The starting design was a 124-residue nanobody directed at an SDR family NAD(P)-dependent oxidoreductase from Clostridioides difficile, possibly one domain of the full protein. It lay against a largely hydrophobic surface of helices and strands, using all three CDR loops and part of its framework. All structures and effects described here were predicted by computer, not measured.

Target sequence: MRKVALVVGGGRSLGEYLSKHLAKVGYNVAIADLNEDNAKKVAEEIKTEFGCKSVGYGCNAIDERQVISTVKAIENDFDRIDLLVYNAGVAVSNKLTDFGY

Starting nanobody, numbered sequentially like the target: EVQLVESGGGLVQPGGSLRLSCAASGRTFSTFLMGWYRQAPGKGRELVAGIFVLDDGTGYADSVKGRFTISRDNAKNTLYLQMNSLRPEDTAVYYCAFFPSTKRPGIIVLPQYWGQGTLVTVSS

Co-folded model of the target and the binder:
Amino acid sequence: MRKVALVVGGGRSLGEYLSKHLAKVGYNVAIADLNEDNAKKVAEEIKTEFGCKSVGYGCNAIDERQVISTVKAIENDFDRIDLLVYNAGVAVSNKLTDFGY
Amino acid sequence: EVQLVESGGGLVQPGGSLRLSCAASGRTFSTFLMGWYRQAPGKGRELVAGIFVLDDGTGYADSVKGRFTISRDNAKNTLYLQMNSLRPEDTAVYYCAFFPSTKRPGIIVLPQYWGQGTLVTVSS
């Protein structure tokens, strides 16, 4: 089963580079970004260039409810999250795959 | 056990330069990404530069692109951050962090190994 990476802030800047590089090295990539259109654009580029599964999500990473909703959507779409890379705005005291808030 | 030790921080005037180092020691582990985070007072940690181990591919946050350069020395097991044209907003504690190759499916892995950080203060 192909491993899945979630990149928070993956629709811009360093996050876009990281998302594409993770796809290059064999991950399916979930991309969360405040700008949903940017996340979806990067996901489509990944699918085209690397032929792997990628989905973009709009998410304000400092809003816990949006983070929970987004993680649930990703688990629904990909069945797993094996790696998290975050660039900013995520509360580091909480694990994103744990829903026992 | 891996230990990460950052060094090279200090007080510098705006426009100045610093070179941060991160020495890794202890048992080796599979790493796919190494990076520098920074944390300004009252802010969360943000990733400012990353380097992929497999191909030395590098990426930078827009806020530091063109001013900061990440590099590593495999022979010395050391990660570097060259910081040029420093600005007051670069003031932060800088941490190196290593992302291991995945260990467990279905669990989000934050950077597993962090150093203690090195303080960079940019002030006149």

In CDR1, Phe32 rested against the target's Leu22 and Leu83. In CDR2, Phe52 covered the target helix from Tyr17 to Leu22, while Asp55 formed a hydrogen bond with His21 and a salt bridge with Lys24. Framework residues Tyr37 and Leu47 hydrogen-bonded to the target backbone at Tyr86 and Asn87, and CDR3 lay beside the target's Ile81 and Leu84.

The first trial put glycine in place of Val109, a CDR3 residue that grazed the target's Leu83 and Leu84. The glycine form was predicted to perform on a par with the starting design, which remained the parent sequence. Gly109 lightly touched Leu84 and Tyr86, and the binder's Phe32 gained contact with the target's Tyr27. The valine side chain apparently contributed little at this stage.

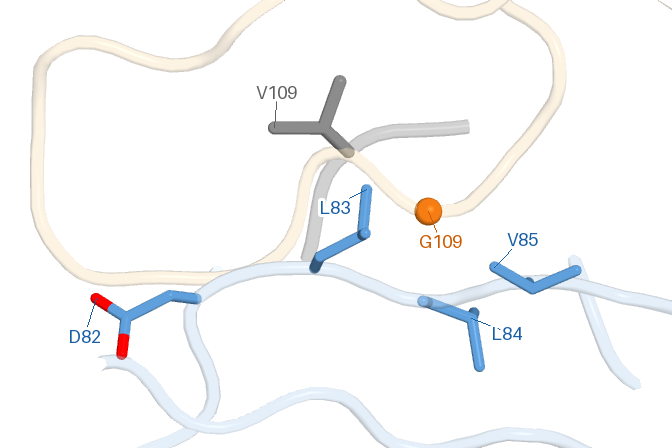
Glycine in place of Val109 near target Asp82 to Val85, with the old side chain gray, the new residue orange and the target blue. The close-ups each come from a single predicted structure, whose polar contacts are dashed; a bond that most other predictions lack is treated as absent in the text.

Next came leucine in place of Phe32, the CDR1 contact with the target's Leu22 and Leu83. Of the two designs, the variant was by far the better predicted binder, and it became the parent sequence. Leu32 kept Leu83 and exchanged Leu22 for Tyr27, while the binder's Leu54 settled against the target's Val25. A smaller, branched side chain may have fitted between helix and strand more easily than a rigid ring.

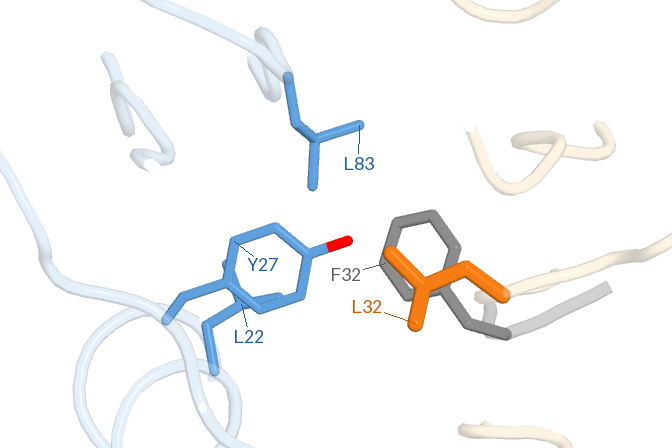
Leucine in place of Phe32, with target Leu22, Tyr27 and Leu83.

Two CDR3 mutations followed together: tryptophan in place of Phe99, which lay against the target's Val85, and threonine in place of Leu110, which lay against Leu84. The pair increased predicted affinity, and both were carried forward. Trp99 covered Leu83 as well as Val85 and hydrogen-bonded to the Leu84 backbone, while Thr110 retained the Leu84 contact. The indole's larger surface and NH donor offered a plausible explanation, though this trial could not apportion the credit.

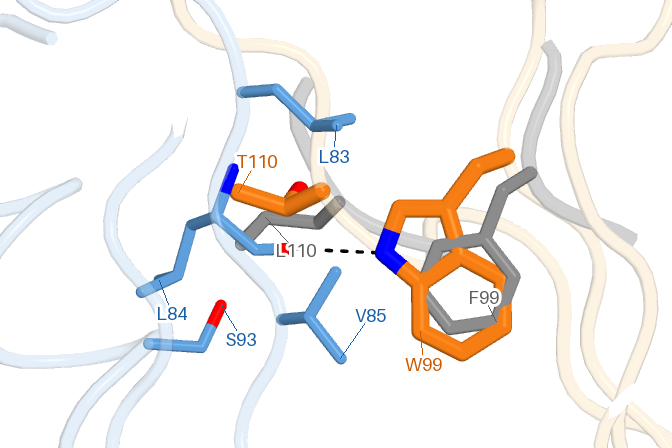
Tryptophan in place of Phe99 and threonine in place of Leu110, with target Leu83, Leu84, Val85 and Ser93.

Serine was then tried in place of Thr58, whose backbone hydrogen-bonded to the target's Tyr17. With this CDR2 mutation, predicted binding improved, and serine joined the parent sequence. The hydrogen bond persisted, so the contacts did not explain the gain from removing a methyl group.

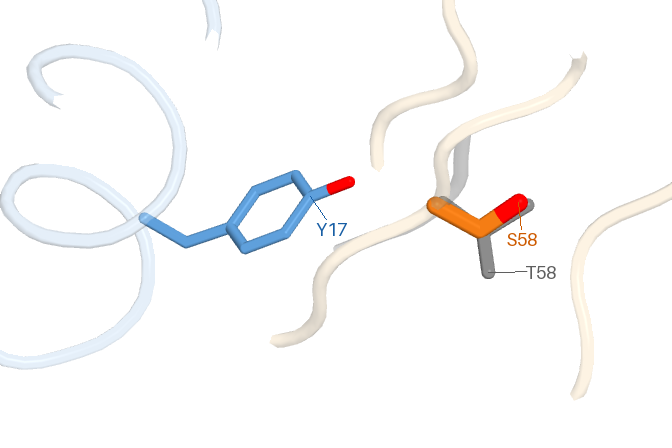
Serine in place of Thr58, with target Tyr17.

The fifth trial combined asparagine in place of Asp55, which hydrogen-bonded to the target's His21, with valine in place of Ile108, by now nestled among the target's Ile81, Asp82, Leu83 and Tyr101. This form was predicted to perform far worse than the parent sequence and was discarded. It could not be placed reliably on the target. The lost charge, the shortened hydrophobic side chain or both could have been responsible.

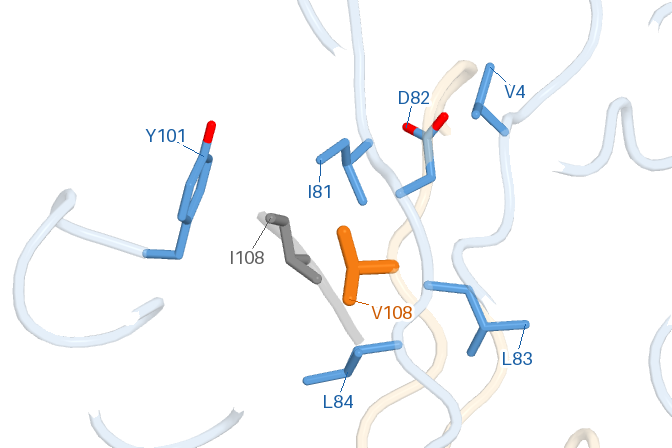
Valine in place of Ile108, overlaid on the earlier pose, with target Val4, Ile81 to Leu84 and Tyr101.

Phenylalanine in place of Tyr113 removed the hydroxyl from a CDR3 residue that hydrogen-bonded to the target's Tyr86. Neither design was clearly the better predicted binder, so tyrosine stayed. Phe113 only brushed Tyr86, and the binder's Arg45 lost a backbone hydrogen bond with the target's Gly89. Both bonds seemed dispensable, perhaps because water could satisfy the same groups.

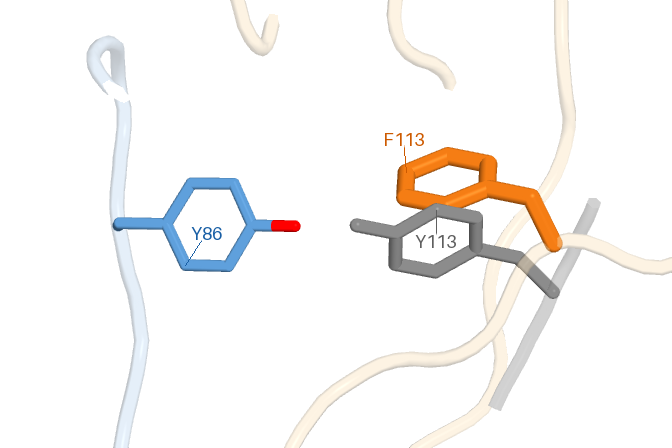
Phenylalanine in place of Tyr113, with target Tyr86.

Another pair put serine in place of Leu33, a CDR1 residue in slight contact with the target's Leu18 and Val85, and leucine in place of Phe52, which covered Leu18, His21 and Leu22. Together they sharply decreased predicted affinity, and neither was kept. No dependable binding arrangement emerged. Both mutations removed nonpolar bulk facing the target helix, but their effects could not be separated here.

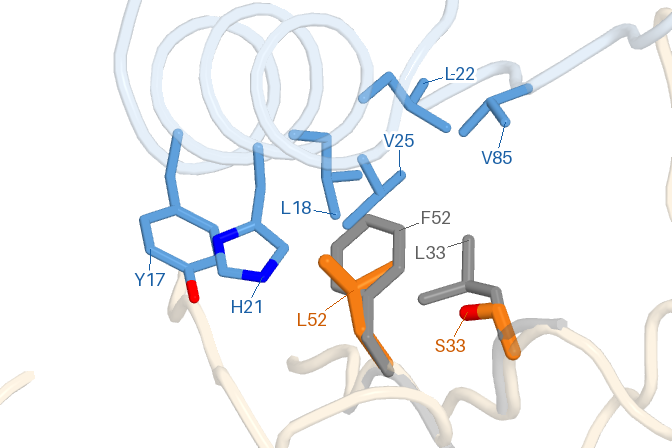
Serine in place of Leu33 and leucine in place of Phe52, overlaid on the earlier pose, with target residues including Leu18, His21, Leu22 and Val85.

Isoleucine was tried in place of Leu54, the CDR2 contact with the target's Val25. Predicted binding held steady, and leucine was retained. Ile54 made only glancing contact with Val25, suggesting that close packing there mattered little.

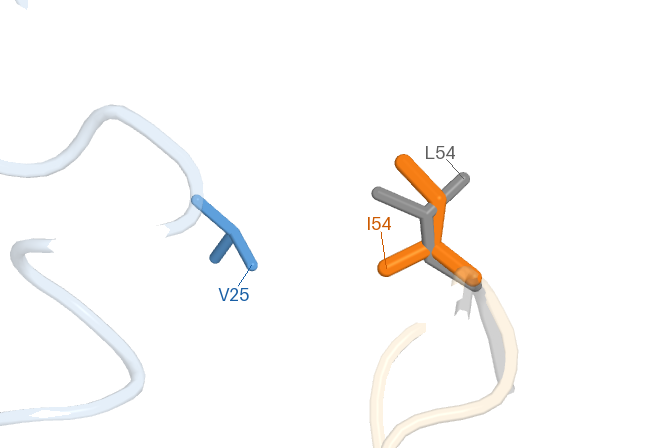
Isoleucine in place of Leu54, with target Val25.

Alanine in place of Leu33 was a single mutation at the position that skimmed the target's Leu18 and Val85. The alanine form was predicted to perform far worse than the parent sequence and was dropped. Its placement on the target became uncertain. Despite its sparse contacts, leucine may have filled space needed to support the neighboring binding loops. This also showed that the earlier paired loss need not have come from position 52.

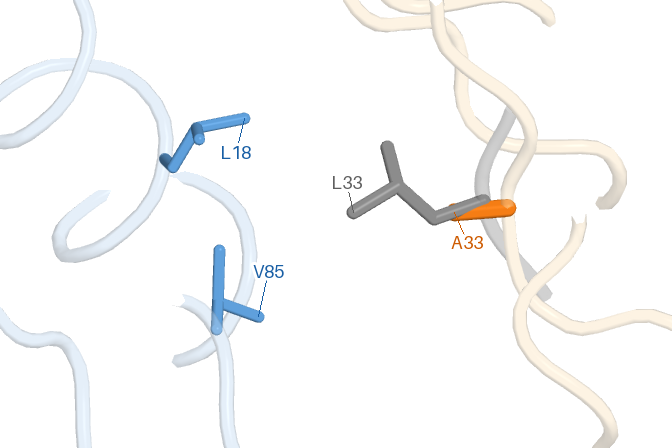
Alanine in place of Leu33, with target Leu18 and Val85.

The tenth trial put asparagine in place of Tyr113, the hydrogen-bond partner of the target's Tyr86. Neither the variant nor the parent sequence had a clear predicted advantage, and the parent stood. Asn113 made no consistent target contact. Taken with the phenylalanine result, this implied that neither the ring nor the hydroxyl was essential.

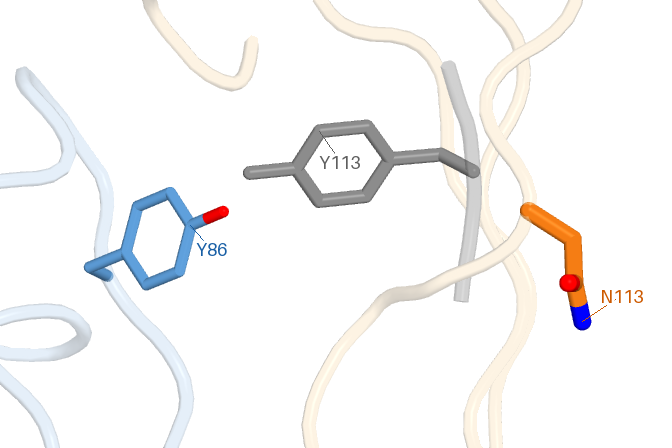
Asparagine in place of Tyr113, with target Tyr86.

Arginine in place of Ile107 brought a positive charge to a CDR3 position that grazed the target's Asp82. The mutation did not appreciably alter predicted affinity and was not adopted. Arg107 remained just as peripheral, forming no salt bridge. Elsewhere, the binder's Phe52 gained contact with the target's Tyr17, and its Lys103 met Asp82 but also approached the like-charged Arg80. These small gains and costs may have cancelled.

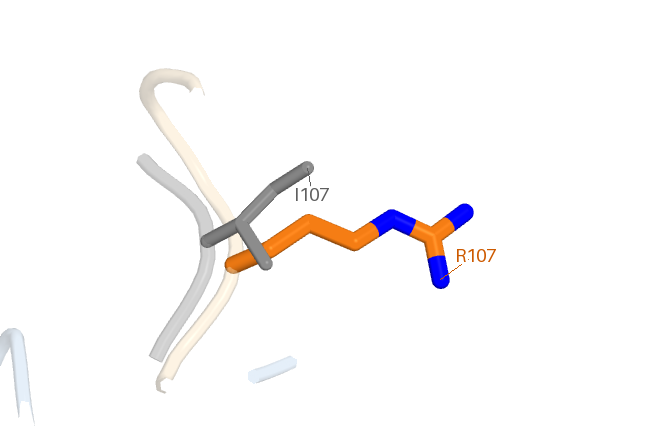
Arginine in place of Ile107, with no target residue close enough to be drawn.

Valine in place of Gly57 added a side chain where CDR2 passed lightly over the target's Tyr17 and His21. Predicted binding declined, so glycine stayed. Val57 pressed against both residues, but the binder's Leu54 lost contact with the target's Val25. The branched side chain probably displaced the loop or restricted its backbone, outweighing the added packing.

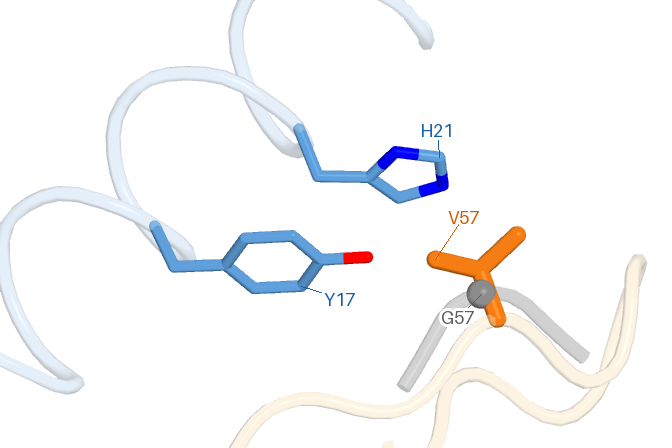
Valine in place of Gly57, with target Tyr17 and His21.

Tyrosine was then tried in place of Trp99, which covered the target's Leu83 and Val85 and hydrogen-bonded to the Leu84 backbone. The tyrosine form was predicted to perform worse than the parent sequence and was set aside. Like the original phenylalanine, Tyr99 packed only against Val85. A single ring, even with a hydroxyl, apparently could not reproduce the reach and bonding geometry of the indole.

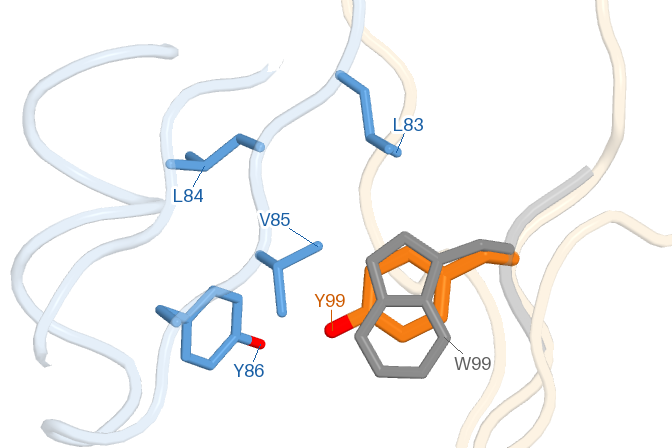
Tyrosine in place of Trp99, with target Leu83 to Tyr86.

Aspartate in place of Gly59 altered a CDR2 position in faint contact with the target's Leu14 and Tyr17. Of the two designs, the parent sequence was by far the better predicted binder and was kept. The variant had no reliably modelled position on the target. A carboxylate here probably crowded the helix or carried charge into nonpolar surroundings.

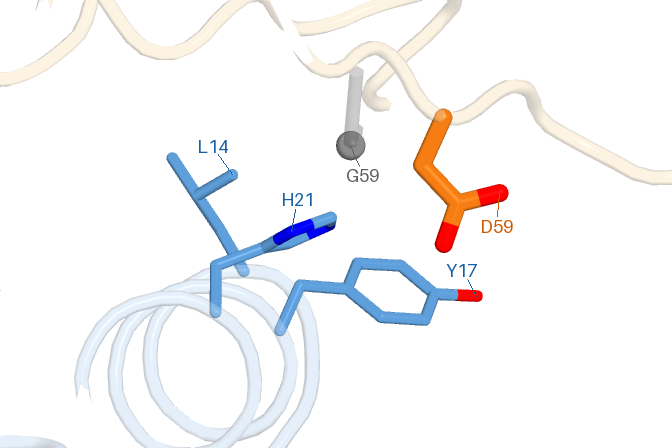
Aspartate in place of Gly59, with target Leu14, Tyr17 and His21.

The fifteenth trial paired methionine in place of Leu33, lightly touching the target's Leu18 and Val85, with phenylalanine in place of Ile108, set against Ile81, Asp82, Leu83 and Tyr101. The mutations decreased predicted affinity and were not retained. Met33 packed against Leu18, while Phe108 met Leu84, Leu96 and Tyr101. The binder's Asp55 regained its salt bridge with the target's Lys24, and Ser101 hydrogen-bonded through its backbone to Lys3. However, the binder's Val109 lost the backbone hydrogen bonds it had by then formed with Asp82 and Leu84, and Thr110 lost contact with Leu84. Disrupted pairing between CDR3 and the target strand was a likely cost, though neither mutation could be singled out.

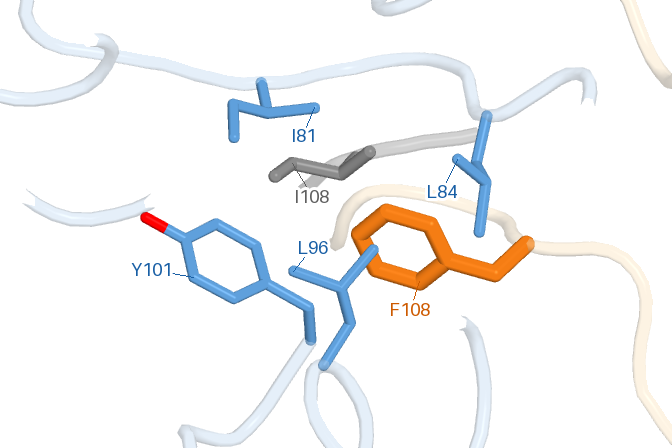
Phenylalanine in place of Ile108, with the old binder overlaid on the new pose beside target Ile81, Leu84, Leu96 and Tyr101.

Phenylalanine in place of Leu33 put an aromatic ring where leucine had brushed the target's Leu18 and Val85. Predicted binding declined steeply, and leucine stayed. Phe33 packed against Leu18, and the binder's Asp62 gained a hydrogen bond to the target's Ser13, so these contacts did not account for the loss. Since alanine had also fared badly, the position seemed to require a particular size and shape.

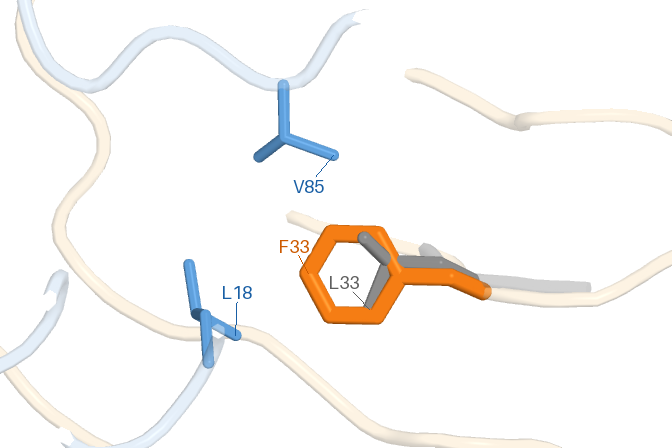
Phenylalanine in place of Leu33, with target Leu18 and Val85.

Aspartate was tried in place of Trp99, the large contact along the target's Leu83, Leu84 and Val85. This form was predicted to perform far worse than the parent sequence and was discarded. Asp99 found no stable partner, and the nanobody shifted. Binder residues Leu32, Leu47 and Leu54 lost interactions with the target's Leu83, Asn87 and Val25, respectively, although Leu33 gained packing against Val85 and Asp62 a hydrogen bond to Ser13. Replacing a broad nonpolar surface with a short charged group probably removed an anchor for the whole interface.

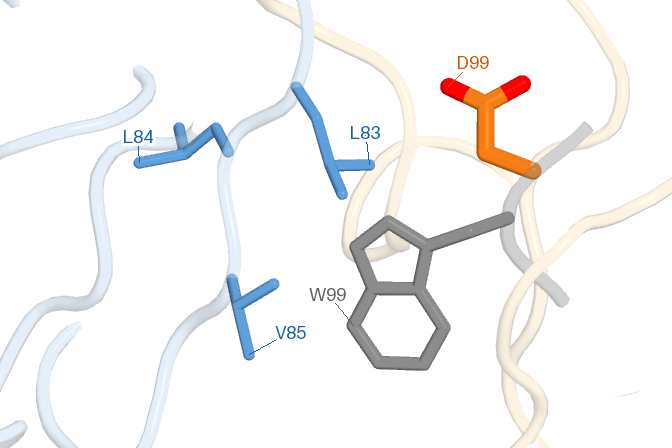
Aspartate in place of Trp99, with target Leu83, Leu84 and Val85.

The best design overall was therefore the parent sequence established in the fourth trial, carrying Leu32, Ser58, Trp99 and Thr110. It was predicted to bind far better than the starting design, with a confidently modelled interface.

Final sequence: EVQLVESGGGLVQPGGSLRLSCAASGRTFSTLLMGWYRQAPGKGRELVAGIFVLDDGSGYADSVKGRFTISRDNAKNTLYLQMNSLRPEDTAVYYCAFWPSTKRPGIIVTPQYWGQGTLVTVSS

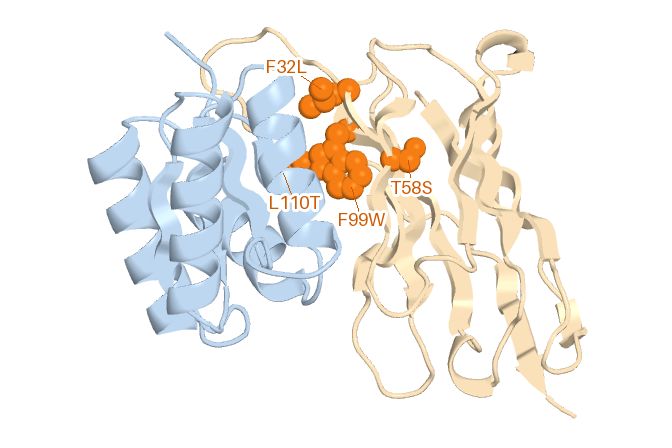
The final complex, with the target pale blue, the binder pale orange and the side chains that differ from the start as orange spheres.

For this target, the predictions favored well-fitted hydrophobic side chains supported by backbone hydrogen bonds. The clearest preferences in the binder were leucine at 32, against the target's Tyr27 and Leu83; tryptophan at 99, along Leu83 to Val85; and leucine at 33, despite its slight contact. Beside the target helix, they favored glycine at 57 and 59 and serine over threonine at 58. The best model also had Phe52 on that helix, Asp55 bonded to His21, and Ile108 and Val109 holding CDR3 along the target strand, although 52, 55 and 108 were only ever changed in pairs. Positions 54, 107 and 113 tolerated the substitutions tried, as did 109 in the starting design. The changes to avoid were much smaller or bulkier residues at 33, aspartate at 59 or 99, and added bulk that gained local contacts while loosening the surrounding loop.